Biochemist: The target is a DUF2591 domain-containing protein from Burkholderiales: MKVAELEGALLDYWVARAQEIDGPFARGNYCFIRSGGADVIYSPSGDWARGGPIIEHARIQIVPQDVNHLRWSAYVDEGLKLGAVPVEQYGETPLVAAMRAYVASRFGDNVPDGGI

The starting nanobody, numbered sequentially along its chain, is: EVQLVESGGGLVQPGGSLRLSCAASGFTVSNSVMSWVRQAPGKGLEWIGRIYIAGVTNYNPSLKSLVTISRDNSKNTLYLQMNSLRAEDTATYYCAKSSLQSSGSGYGLAGFAYWGQGTTVTVSS

The predicted pose of the binder on its target:
């Protein structure tokens, strides 16, 4: 499945996988993770408290623009000063763009089949 | 503890081929984004390419036709295959682990948290 097509719970699931969080699952419209003996909602693509630390750690750049009705681009430039190709993605919100870019930085343009 | 050990460097004639190895310990190579980087004598670091967790590769456009990155997950080892070597490919070659994990390993040099000690390739008649 293309990372550019990930949204909602499925995007959040692959963010959890990219973070190496153990046992994420999607149910209905939400992604869940195990925390403190309970299943809790995990929504880095919709919740700045979850997504912000990921943006900070991965040093994700977020740029306003209008590409195919997607109002934001984001990229991760690991090794850019050494000539590395940046990982770039797009989204309707800064968090969606940033979380897609983060997932792509780990998996490339496609997530593994059968992950869900 | 994360460790990366490169090997397989040495002297090779122009036009020759060489495969470098990066033996990893303290983490699983197939769960990480790994890169190869080189440094020619008296020059800065140059990124060669990366392998993503799913196994897809991405290369520096200037080197794309000359190099191939692969891994053997059963040996927890990363490889760099180089073909049609030239004198300008003389360099120390490093493998590096991405710093994009959530663990507090920091950003490291050029965004790579862990580096090997390098293996030297000399392309000469």

How does it sit?

Structural biologist: Every structure and binding change here is a computed prediction, not a measurement. CDR1 and CDR2 gather around target R106, while framework residues V37, L45 and W47 surround target L82. CDR3 reaches across target H57, E78 and G79. This is our first template, meaning the best design so far, on which each variant is built.

Biochemist: What happens with Y52D and Y107R together?

Structural biologist: The pair is strongly disfavored by the calculation. In the template, Y52 in CDR2 lies along target S105 through G108, and Y107 in CDR3 rests on target H57 and R59. The variant has no reliable pose. Losing both rings and putting arginine near target R59 could hurt, but their effects can't be separated.

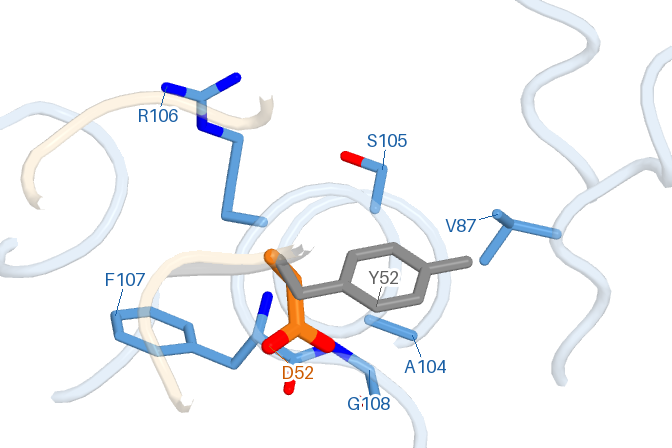
Y52D overlaid on the template's pose near target S105 through G108, with the old side chain gray, the new one orange and target residues blue. Each close-up shows one of several predicted models, with close polar atoms joined by dashes; only those that persist from model to model count as bonds in the text.

Biochemist: And S32E, in CDR1?

Structural biologist: It is predicted to be neutral. Serine has no lasting contact, whereas glutamate forms a salt bridge with target R106 but also approaches the like-charged target E20. Binder S98 and L100 lose their contacts with that arginine while other contacts appear, so gains and costs may cancel.

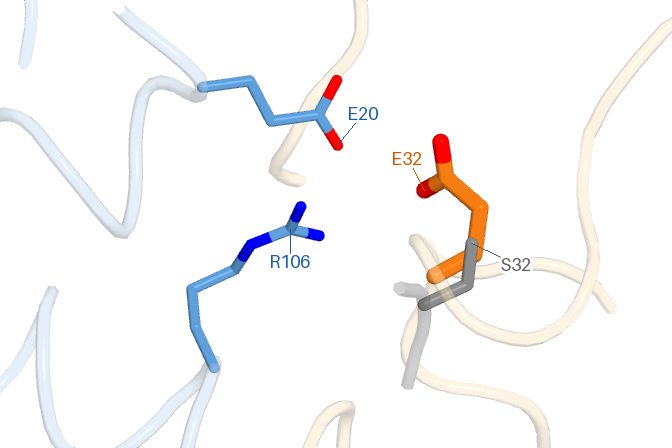
S32E beside target E20 and R106.

Biochemist: What about its neighbor, V33D?

Structural biologist: That is predicted to be highly deleterious. Valine sits against target R106, and with aspartate the binder cannot be placed with confidence. Opposite charges look attractive, but the cost of stripping water from a carboxylate may outweigh any pairing here.

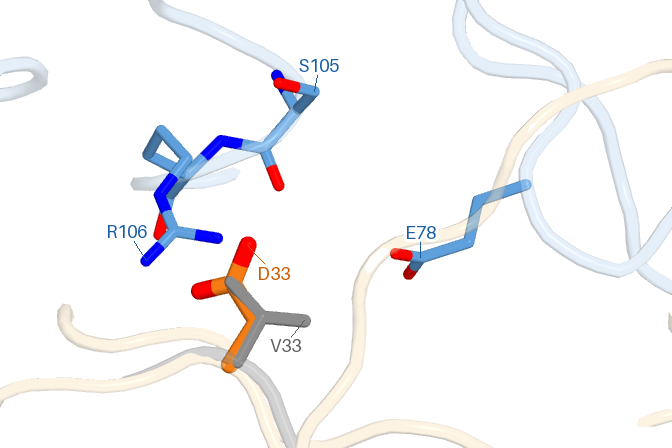
V33D overlaid on the template's pose, with target E78, S105 and R106.

Biochemist: How do A110Y and F112H fare in CDR3?

Structural biologist: Together they come out neutral in the calculation. Y110 keeps alanine's backbone hydrogen bond to target G79 and its contact with target L82, and adds packing on target K81. Phenylalanine at binder position 112 covers target E78 and G79, while histidine retains only E78.

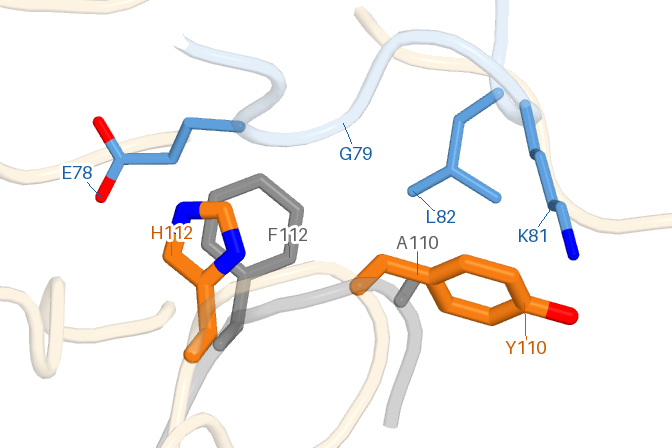
A110Y and F112H with target E78, G79, K81 and L82.

Biochemist: And F112H alone?

Structural biologist: The calculation strongly disfavors it. No dependable pose emerges, perhaps because the smaller, more polar ring is a poor cover for target E78 and G79. The comparison suggests that A110Y compensates in the previous variant, so a neutral pair can hide a harmful mutation.

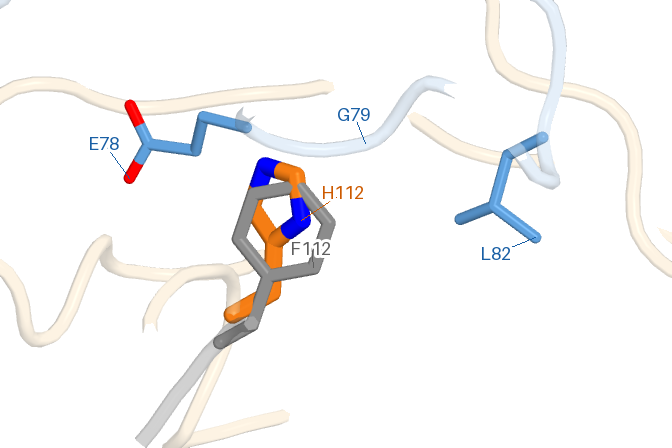
F112H with target E78, G79 and L82.

Biochemist: What does N58Y do in CDR2?

Structural biologist: It is predicted to be deleterious. Asparagine only grazes target V85, whereas tyrosine packs against it and hydrogen-bonds to target D109. These added contacts don't explain the decline.

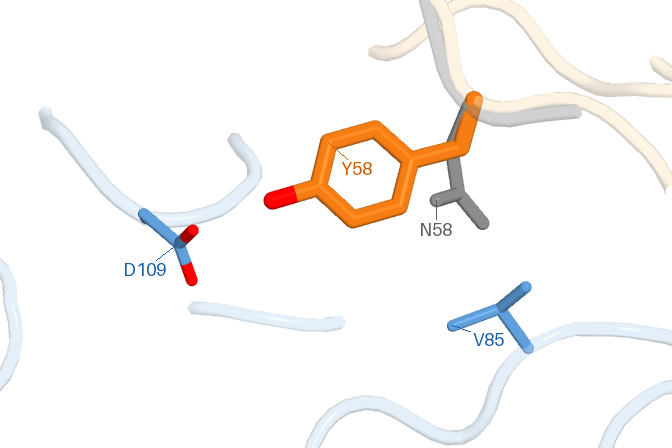
N58Y near target V85 and D109.

Biochemist: Suppose R50N, Q101L and S103T come together?

Structural biologist: The predicted effect is neutral. In CDR2, R50 hydrogen-bonds to the backbone of target E78 and V85, and the shorter asparagine loses both. In CDR3, L101 keeps the backbone bond to target H57 and adds packing on target Q19, E20 and R106, possibly offsetting that loss. Neither serine nor threonine at 103 engages the target consistently.

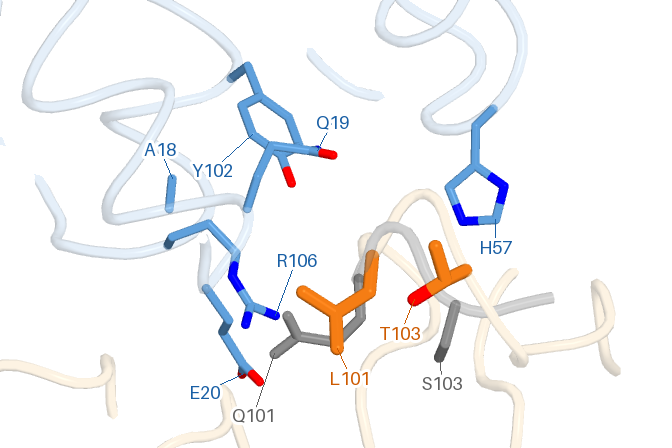
Q101L and S103T with target Q19, E20, H57 and R106.

Biochemist: What about G111L, in CDR3?

Structural biologist: It is heavily disfavored by the calculation. Glycine just brushes target E78, and leucine leaves the pose uncertain. There may be no room for a side chain, or the loop may need glycine's backbone freedom.

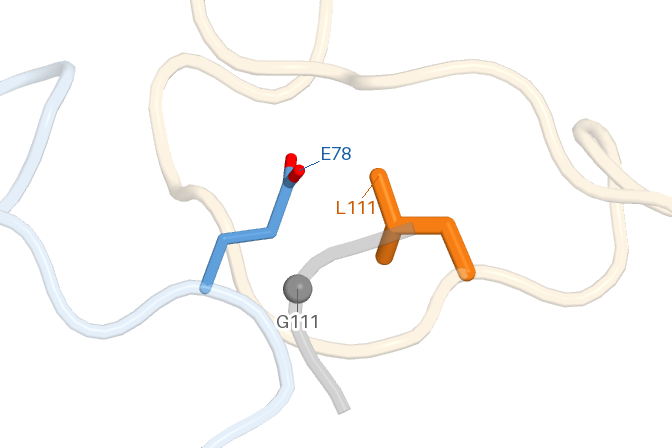
G111L overlaid on the template's pose beside target E78.

Biochemist: And next door, A110D?

Structural biologist: This mutation is predicted to be beneficial, and the variant becomes the template. Aspartate keeps the backbone bond to target G79, packs on target G79 and K81 instead of L82, and hydrogen-bonds to the backbone of target L80 and K81. A short carboxylate suits backbone amides, which may outweigh the nearby negative charge of target D77. Binder R50 also gains a salt bridge with target E78.

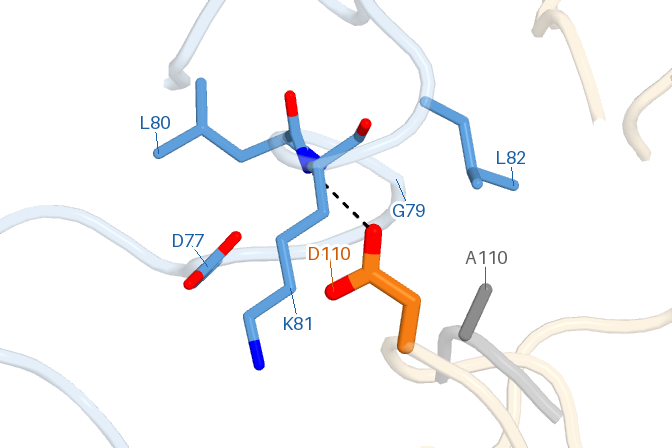
A110D with target D77, G79, L80, K81 and L82.

Biochemist: With D110 in place, what does Q101Y do?

Structural biologist: The calculation disfavors it. In this template, glutamine hydrogen-bonds to target E20, packs against target E20 and R106, and bonds through its backbone to target H57. Tyrosine does the same, so the contacts offer no clear reason.

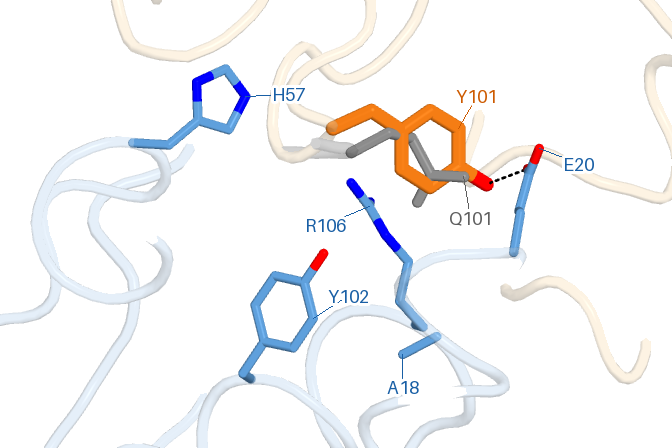
Q101Y among target E20, H57 and R106.

Biochemist: How about Y107A with F112K?

Structural biologist: They are predicted to be severely deleterious. The template's Y107 rests on target R59 and bonds to the backbone of target D77, while its F112 covers target E78 and G79. Without these rings, no convincing pose remains. Lost aromatic packing is a plausible cause, though neither mutation is isolated.

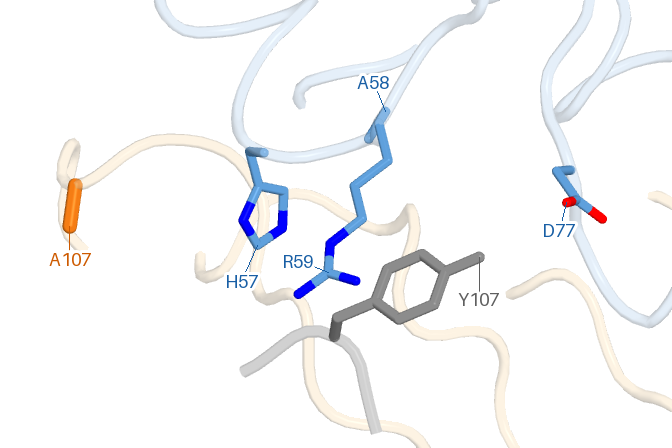
Y107A overlaid on the template's pose near target H57, R59 and D77.

Biochemist: What comes of N58F, S98Y and D110E?

Structural biologist: This set is strongly disfavored by the calculation, and the binder sits differently. In CDR3, S98's hydrogen bonds to target E78 and R106 give way to tyrosine packing on target P86, and E110 loses aspartate's hold on target G79 through K81. Binder position 58 moves from the edge of target V85 to target Q61, Y75 and D77. The larger side chains may not fit the original arrangement.

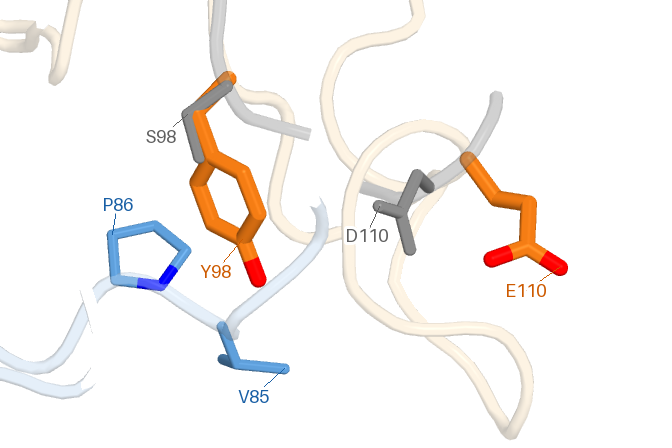
D110E and S98Y with target V85 and P86, the old binder overlaid on the new pose.

Biochemist: And R50P, L100I and S102Y?

Structural biologist: A large deleterious effect is predicted. In the template, R50 bonds to target E78 and V85, L100 nestles against target A58 and E78, and S102 hydrogen-bonds to target Q19. The variant has no trustworthy pose. Proline might distort the start of CDR2, or the reshaped CDR3 side chains might crowd the site.

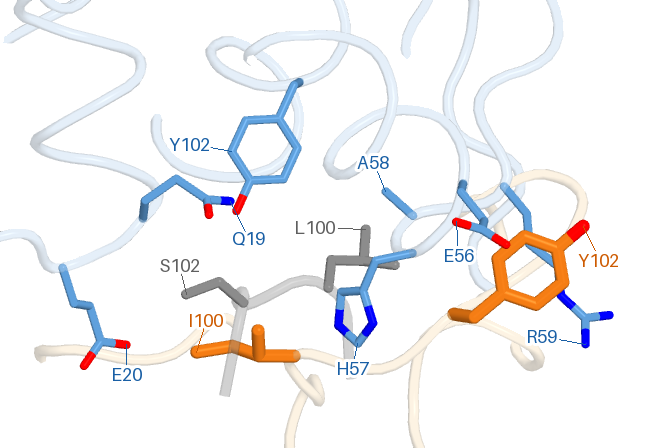
L100I and S102Y overlaid on the template's pose near target Q19, H57, A58 and Y102.

Biochemist: What about A54M, L100P and Q101Y?

Structural biologist: The calculation favors this combination, and all three enter the template. In CDR2, alanine scarcely reaches target F107 and P112, whereas methionine packs on both and on target W14, a nonpolar patch suited to its flexible chain. P100 gives up leucine's contacts with target A58 and E78 to lie against target E20, keeping its backbone bond to target Y102 and adding one to target Q19. Y101 turns from glutamine's site to pack on target H57, A58, V76 and Y102 and hydrogen-bond to target E78.

Since Q101Y alone is disfavored, proline may reshape the loop so that tyrosine takes over leucine's place. Methionine could also account for the gain.

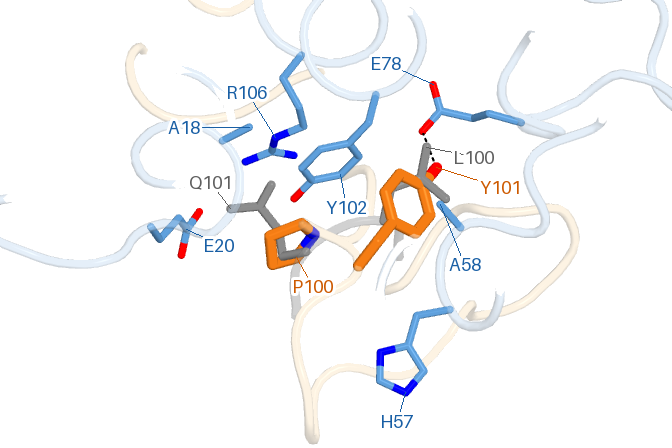
Q101Y and L100P with target E20, H57, A58, E78 and Y102.

Biochemist: How do Y52F and G106S compare with that template?

Structural biologist: They are predicted to be beneficial, and both are carried forward. F52 covers target V87 and S105 through G108 just as tyrosine does, suggesting that the hydroxyl is dispensable. Position 106 in CDR3 has no stable contact before or after, and binder R50 loses its bond to the backbone of target E78. The contacts leave the improvement unexplained.

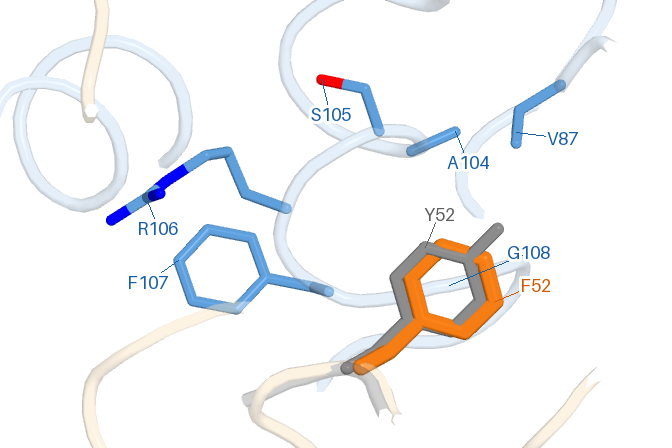
Y52F against target V87 and A104 through G108.

Biochemist: Which design is best overall?

Structural biologist: That latest template, which the calculation strongly favors over the start and places with confidence. It carries Y52F, A54M, L100P, Q101Y, G106S and A110D: EVQLVESGGGLVQPGGSLRLSCAASGFTVSNSVMSWVRQAPGKGLEWIGRIFIMGVTNYNPSLKSLVTISRDNSKNTLYLQMNSLRAEDTATYYCAKSSPYSSGSSYGLDGFAYWGQGTTVTVSS

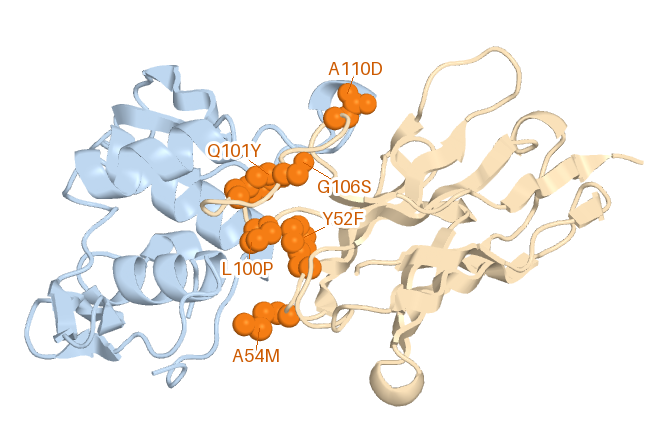
The whole final complex, with the target pale blue, the binder pale orange and side chains that differ from the start as orange spheres.

Biochemist: So what does this target want from a binder?

Structural biologist: The predictions favor nonpolar cover around target R106 and F107, supplied by binder V33, I53, M54 and an aromatic ring at 52. Framework V37, L45 and W47 enclose target L82. In CDR3, they favor aspartate at 110, which in the best design bonds to target G79 and forms a salt bridge with target K81, and phenylalanine at 112 over target E78 and G79. Binder S98 and Y101 offer hydroxyls to target E78, and binder Y107 meets target R59 and D77. The binder's M54, P100 and Y101 are supported only as a group, as are F52 and S106.

The predictions argue against aspartate at binder position 33, leucine at 111, tyrosine at 58, histidine at 112 on its own, and combinations that strip the rings from 52, 107 or 112. They favor side chains that fit the local shape, and an extra contact or an opposite charge is not enough by itself.